The starting design is a nanobody of 119 residues, modelled with all three complementarity-determining regions (CDRs) against helices and an intervening loop of DdrOC, a bacterial HTH-type transcriptional regulator.

Target sequence: MESLAQRFGRVVRDMRVERGLSQVDFGERCGFYQTYLSRIENGRANPSLNAVEVIANALGVTVYQLFDRVRDS

Starting design: QLQLVETGGGLVKPGGSLRLSCVVSGFYVSLMALAWVRQAPGKELEWVSSIDAIEGDTYYEDSVKGRFTISTDNAKNTLYLQMSSLKPEDTAVYYCARLSFNGDEYSYWGQGTQVTVSS

Structure prediction before any mutation:
């Protein structure tokens, strides 16, 4: 069974790619360094609530919209 | 926007201690990779210490290991450098800086704080 962290990471990656954002561009928006963003997108990180908020803002969505997408994935 | 403000520098005798502070606004310190970098008079910038706040990993330049400690306080959104057993060669302007996404350069800098170690 795919974990929540794995589903979340896949959705974040998909939404970033849909917006035409490279990992560099997205990471700079979030203030993240490369290995952390990579681990998030690969489901190897368990981001805090503040990290989730930062991610949602960088994608131009609310936290709720982000998790709606996670639910439907 | 990201702002970094250093304080805590001053004049101290050899063997003394100082704690430098870097107050961060605009981003969460708990989600950043941050560094202390110093510049002695007439010298190039020298990396001192880094912290990966997410993983909690800390790194130190060889000459400061065992004497300096880097840390963060998430509630105050502040980066610290605790310096002890200070030597005259530690005299420099100390900057806090954000490591870039790739970790190969510094993307934002504070204004610096002067540390002078002298008899």
């Amino acid at each position: 069974m795919e974990s929540l962290a794995q589903r979340f990471g896949r959705v974040v990656r998909d939404m970033r790619v849909e917006r035409g954002l490279s990992q560099v561009d997205f990471g700079e928006r979030c203030g993240f360094y490369q290995t952390y963003l990579s681990r998030i997108e690969n489901g190897r990180a368990n981001p805090s609530l503040n990290a989730v908020e930062v991610i949602a803002n960088a994608l131009g969505v609310t936290v709720y919209q982000l998790f709606d997408r996670v639910r439907d994935s | 926007q990201l702002q970094l403000v250093e304080t805590g520098g001053g004049l101290v005798k050899p063997g003394g201690s100082l704690r430098l502070s870097c107050v961060v606004s605009g981003f969460y310190v708990s989600l950043m990779a941050l560094a202390w970098v110093r510049q002695a008079p007439g010298k190039e910038l020298e990396w001192v210490s880094s912290i990966d706040a997410i993983e909690g990993d800390t790194y130190y330049e060889d000459s400061v290991k065992g004497r300096f400690t880097i840390s963060t306080d998430n509630a105050k959104n502040t980066l610290y450098l605790q310096m002890s057993s200070l030597k005259p060669e530690d005299t420099a302007v100390y900057y806090c800086a954000r490591l870039s996404f790739n970790g190969d350069e510094y993307s934002y800098w504070g204004q610096g704080t002067q540390v002078t170690v002298s008899s």

Numbering runs sequentially along each chain, without an antibody scheme, and residues are the binder's unless assigned to the target. In CDR1, Phe27, Tyr28 and Leu31 cover the surface around target Gly31 and Asn50. CDR2 faces target Tyr33, Tyr36 and Arg39, while CDR3 brings Arg98 and Phe101 to the region around target Glu28. All structures and outcomes here come from computation, not from experiment.

## Variant 1: position 98

The replacement p.Arg98Pro is predicted to impair binding relative to the starting design. Arg98 forms a salt bridge with target Glu28 and rests against target Gly31. The variant cannot be placed reliably, but proline lacks the charge and may also distort the CDR3 backbone. The start remains the running best.

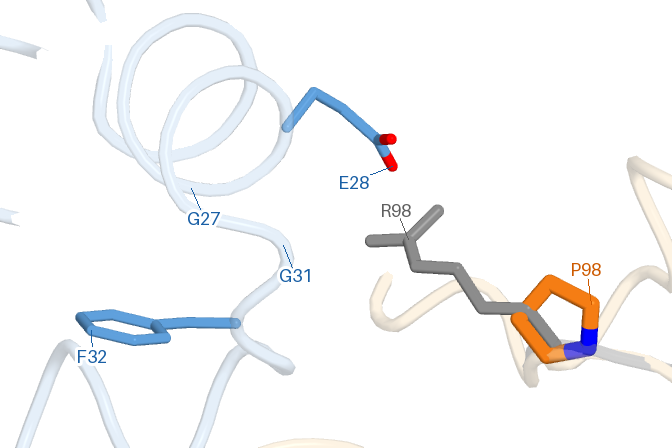
The p.Arg98Pro variant overlaid on the earlier pose, with the old side chain gray, the new one orange, and target Gly27, Glu28, Gly31 and Phe32 blue. The close-ups each come from a single predicted structure, whose polar contacts are dashed; some don't hold up in repeat predictions, and the text doesn't count them.

## Variant 2: positions 55 and 101

Predicted binding after p.Glu55Ser and p.Phe101Leu is worse than that of the running best. Glu55 pairs with target Arg39, while Phe101 nestles among target Gln23, Val24, Gly27, Glu28, Tyr33, Gln34 and Leu37. No dependable pose emerges. Leucine may underfill that site, although its effect cannot be separated from serine's.

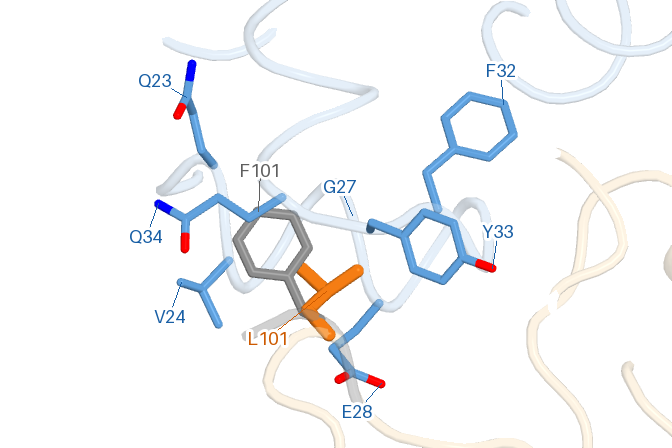
Close-up of p.Phe101Leu with target Val24, Glu28 and Tyr33.

## Variant 3: positions 28 and 55

The model suggests that the p.Tyr28Pro, p.Glu55Asp variant binds less strongly than the running best. Tyr28 lies against target Asn50 and Val54 and hydrogen-bonds to target Glu53. The new contacts are uncertain, but proline has neither aromatic ring nor hydroxyl, and aspartate offers target Arg39 the same charge with a shorter reach.

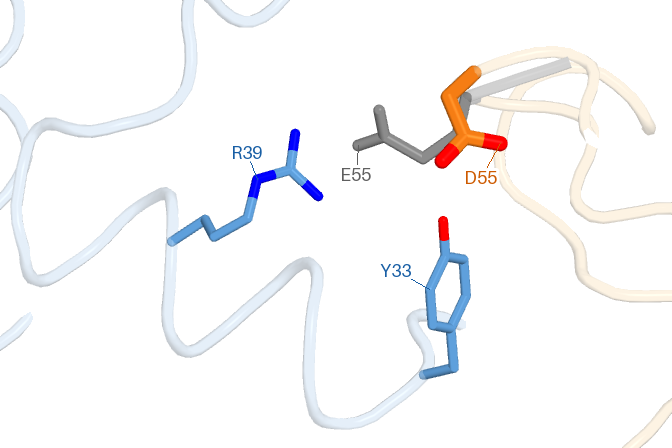
The p.Glu55Asp replacement overlaid on the earlier pose, beside target Tyr33 and Arg39.

## Variant 4: positions 28 and 101

With p.Tyr28Asp and p.Phe101Val in place, modelled binding is weaker than for the running best. Both positions lose aromatic rings that lay against the target, and the pose becomes doubtful. Aspartate might repel target Glu53, and valine is probably too short to span the phenylalanine site.

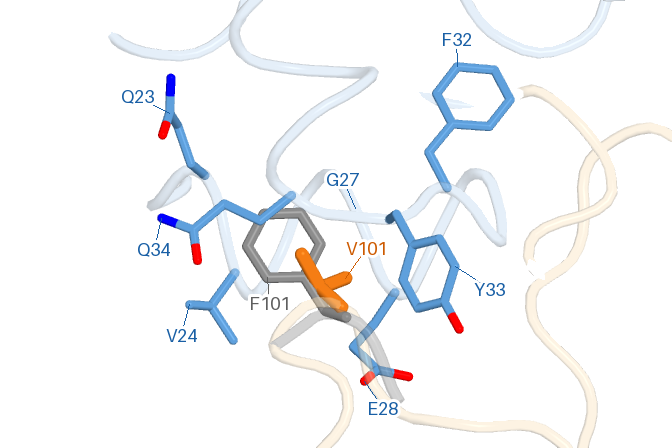
Close-up of p.Phe101Val with target Val24, Gly27 and Gln34.

## Variant 5: positions 28 and 101

Together, p.Tyr28Asn and p.Phe101Tyr are expected to impair binding. With no trustworthy pose, only chemistry offers an explanation. Asparagine can hydrogen-bond but has less surface to lay on target Val54. Tyrosine keeps the ring at position 101 but adds a hydroxyl, which may find neither room nor a partner.

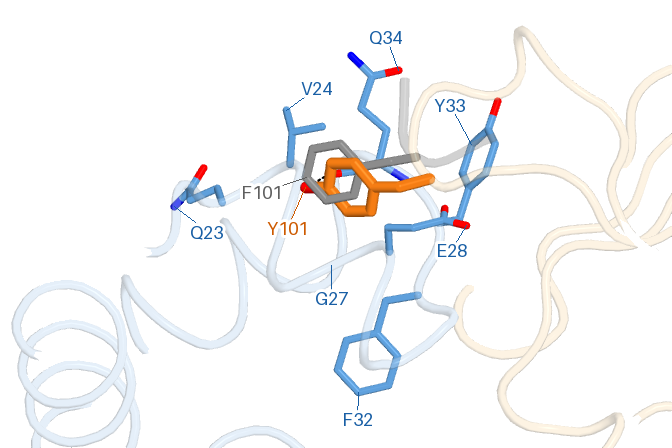
Close-up of p.Phe101Tyr with target Gln23, Gly27 and Tyr33.

## Variant 6: positions 52 and 98

Computed binding after p.Asp52Gly and p.Arg98Lys is worse than that of the running best. Asp52 touches and hydrogen-bonds to target Tyr33, and glycine has no side chain to offer it. Lysine stays positive but may not reproduce arginine's geometry at target Glu28. The variant's placement is unresolved, and either change could be responsible.

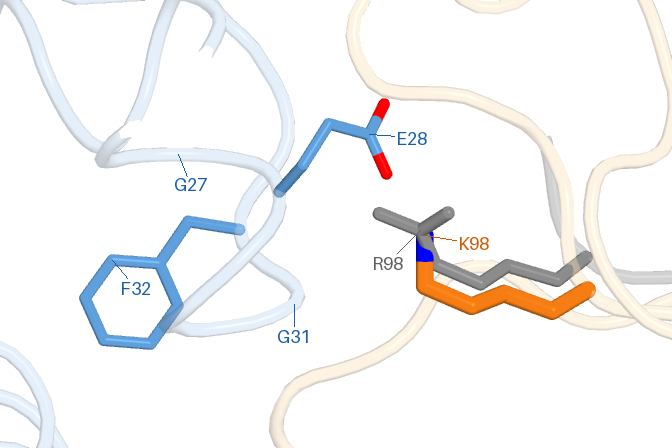
Close-up of p.Arg98Lys with target Glu28 and Gly31.

## Variant 7: position 55

In the model, the p.Glu55Phe variant seems to bind about as strongly as the running best. The salt bridge to target Arg39 gives way to packing against target Tyr33, so one interaction may offset the other. The replacement is not kept, and the starting design still stands.

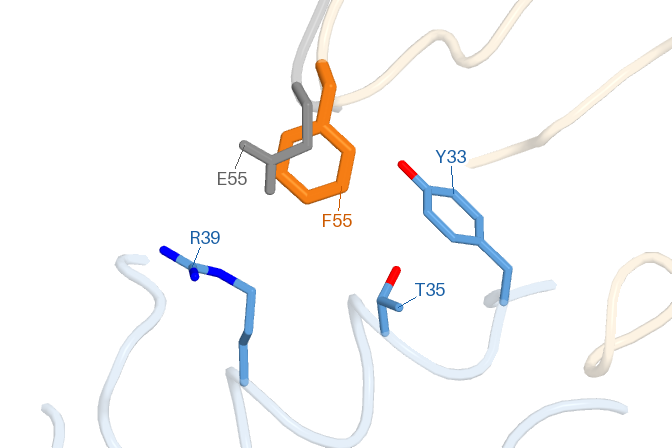
Close-up of p.Glu55Phe with target Tyr33, Thr35 and Arg39.

## Variant 8: position 33

With p.Ala33Tyr in place, predicted binding is stronger than for the running best. This CDR1 residue touches the target's own Tyr33 both before and after. The partner is unchanged, but a ring presumably covers more of it than a methyl group can. This variant becomes the running best.

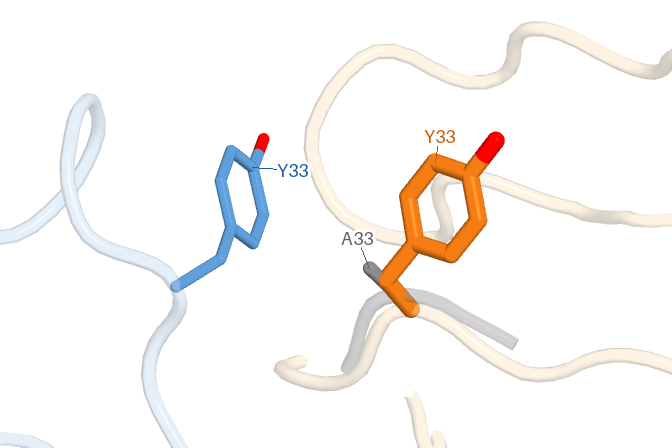
Close-up of the binder's p.Ala33Tyr with target Tyr33.

## Variant 9: position 32

The replacement p.Met32Ala is predicted to impair binding. Methionine and alanine both merely graze target Gly31, yet Phe27 loses its contacts with target Cys30 and Gly31. Bulk at position 32 may therefore support the shape of CDR1. Alanine is not carried forward.

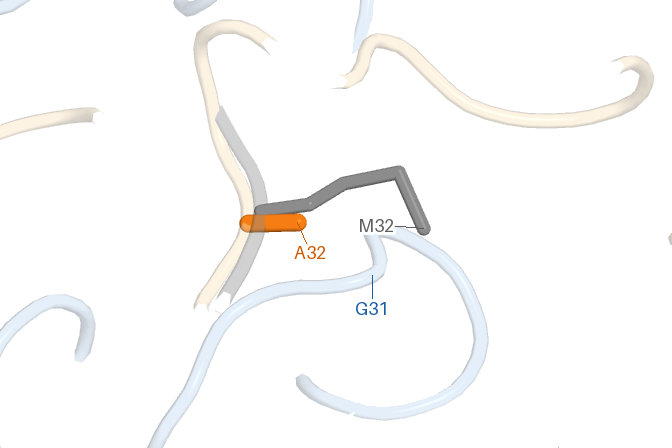
Close-up of p.Met32Ala with target Gly31.

## Variant 10: positions 55 and 98

Modelled binding after p.Glu55Leu and p.Arg98Phe is far worse than that of the running best. Neither new side chain can form the former salt bridges to target Arg39 and Glu28, and no reliable pose results. Since position 55 tolerates an uncharged residue in variant 7, suspicion falls on position 98, without proof.

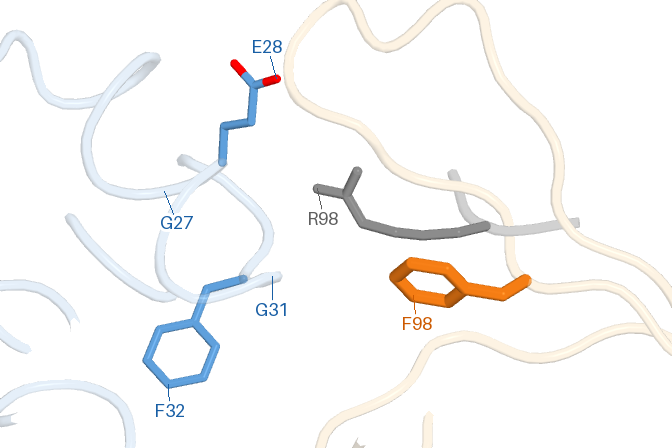
Close-up of p.Arg98Phe with target Glu28 and Gly31.

## Variant 11: positions 32 and 104

The prediction is that the p.Met32Leu, p.Asp104Val variant binds more strongly than the running best. Leu32 settles against target Gly31, which methionine only brushed, and Leu31 picks up contact with target Asn50. Position 104 in CDR3 has no consistent target contact in either form. The contacts point toward leucine, but neither replacement is tested alone. Both enter the running best.

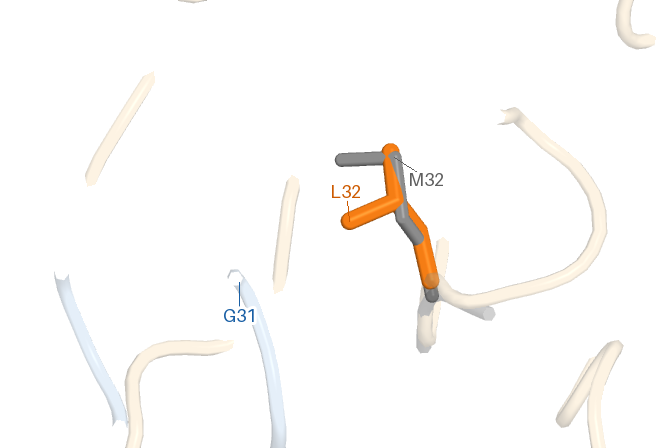
Close-up of p.Met32Leu with target Gly31.

## Variant 12: positions 55 and 101

With p.Glu55Val and p.Phe101Met in place, computed binding is far weaker than for the running best. Valine cannot pair with target Arg39, and flexible methionine may poorly mimic a flat ring between target Val24 and Tyr33. The pose is too uncertain to show what contacts survive.

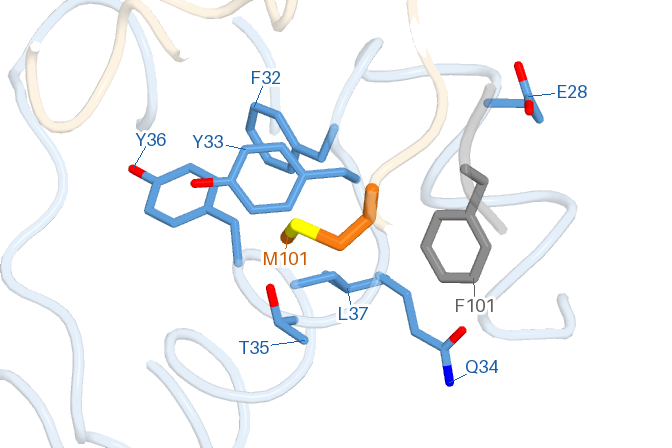
The p.Phe101Met replacement overlaid on the earlier pose, beside target Glu28, Tyr33 and Leu37.

## Variant 13: positions 28 and 52

Combining p.Tyr28Arg and p.Asp52Met is expected to impair binding greatly. The tyrosine that meets target Asn50, Glu53 and Val54 is gone, as is the carboxylate that hydrogen-bonds to target Tyr33. Arginine could in principle pair with target Glu53, but no credible pose supports this.

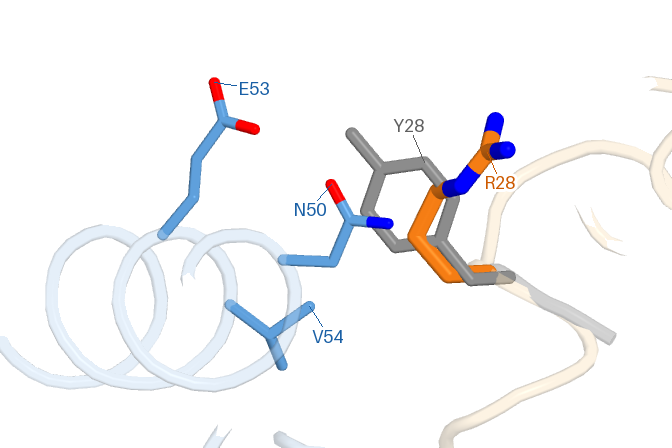
Close-up of p.Tyr28Arg with target Asn50, Glu53 and Val54.

## Variant 14: positions 54 and 102

Predicted binding after p.Ile54Pro and p.Asn102Arg is far better than that of the running best. In CDR2, Pro54 keeps isoleucine's contact with target Tyr36 but leaves target Tyr33. In CDR3, where Asn102 hardly reached target Gln34, Arg102 makes a backbone hydrogen bond to it and leans on target Val24.

Elsewhere, Glu55 adds packing against target Arg39, Arg98 hydrogen-bonds to the backbone of target Gly31, and Leu99 meets target Tyr33. Asp52 releases target Tyr33, and Leu31 releases target Asn50. Proline may stiffen CDR2 while arginine extends CDR3's reach, but their shares are unknown. Both are carried forward.

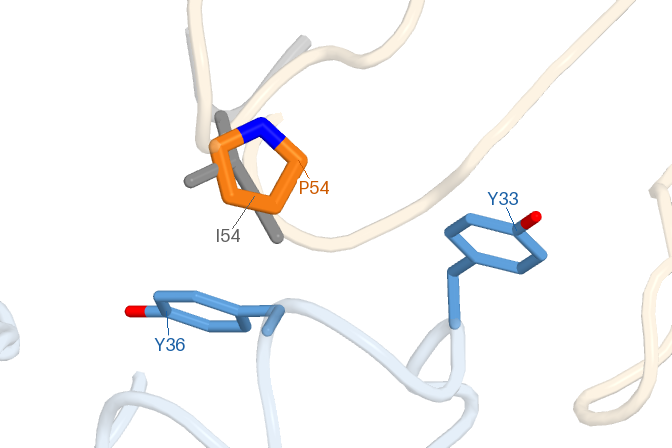
Close-up of p.Ile54Pro with target Tyr33 and Tyr36.

## Variant 15: positions 54 and 55

The model suggests that the p.Pro54Met, p.Glu55Ile variant binds far less strongly than the running best. It gives up the rigid ring against target Tyr36 and the charge facing target Arg39. Either loss could matter, and the variant has no settled placement to help distinguish them.

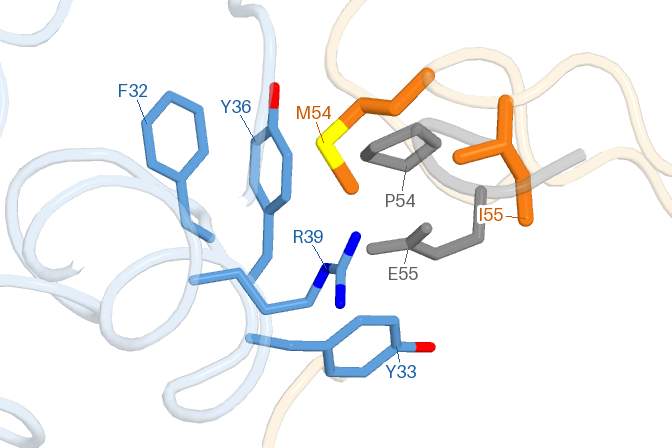
Close-up of p.Pro54Met and p.Glu55Ile with target Tyr33, Tyr36 and Arg39.

## Variant 16: position 32

With p.Leu32Gln in place, predicted binding is far weaker than for the running best. Glutamine exchanges packing on target Gly31 for a hydrogen bond to its backbone. Arg98 loses its own bond to that backbone and its salt bridge to target Glu28, and Phe27 leaves target Cys30. Asp52 and Pro54 gain contact with target Tyr33, apparently without compensating. The polar side chain may be displacing a more valuable network.

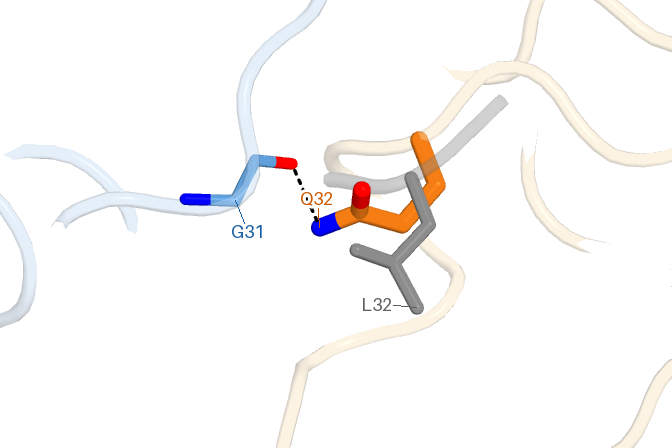
Close-up of p.Leu32Gln with target Gly31.

## Variant 17: positions 33 and 54

Together, p.Tyr33Gly and p.Pro54Ile are predicted to impair binding severely. Glycine scarcely reaches target Tyr33, whereas isoleucine still touches target Tyr36. Asp52 regains packing on target Tyr33, but Arg102 loses target Val24 and Gln34, and Glu55 loses its packing against target Arg39. Removing the ring plausibly contributes, given variant 8, though removing proline may too.

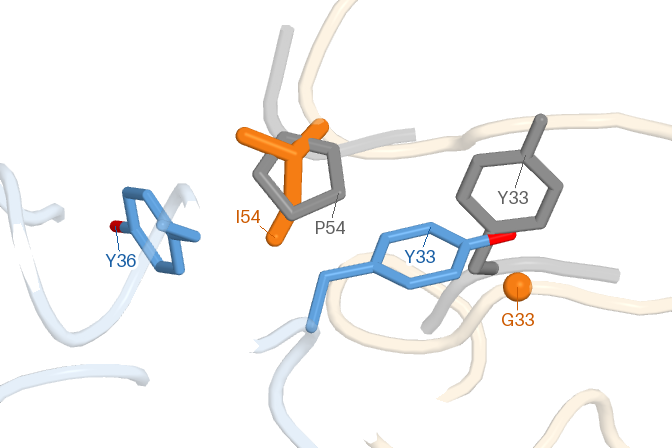
Close-up of p.Pro54Ile and p.Tyr33Gly with target Tyr33 and Tyr36.

## The resulting design

Variant 14 is the best overall, with predicted binding far better than the start's. It carries p.Met32Leu, p.Ala33Tyr, p.Ile54Pro, p.Asn102Arg and p.Asp104Val.

Final design: QLQLVETGGGLVKPGGSLRLSCVVSGFYVSLLYLAWVRQAPGKELEWVSSIDAPEGDTYYEDSVKGRFTISTDNAKNTLYLQMSSLKPEDTAVYYCARLSFRGVEYSYWGQGTQVTVSS

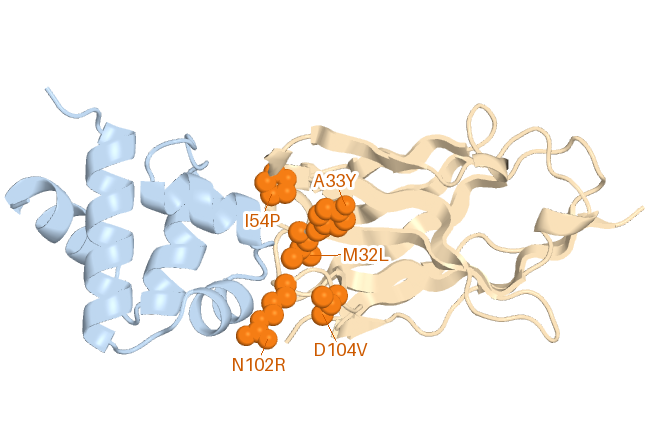
The whole final complex, with the target pale blue, the binder pale orange, and side chains that differ from the start as orange spheres.

The predictions favor a binder that surrounds the target's Gly31 to Tyr33 loop and grips the neighbouring helices. Single replacements give the clearest guidance: tyrosine at binder position 33 against target Tyr33, a sizeable nonpolar side chain at 32 beside target Gly31, and arginine rather than proline at 98 facing target Glu28.

Paired replacements support, less directly, Phe101 in its broad packing site, Tyr28 against target Asn50, Glu53 and Val54, and Pro54 combined with Arg102. Glu55 complements target Arg39, although phenylalanine does about as well in the starting design. The predictions disfavor alanine or glutamine at 32, and every tested variant that gives up Tyr28, Arg98 or Phe101, even for a chemically similar residue.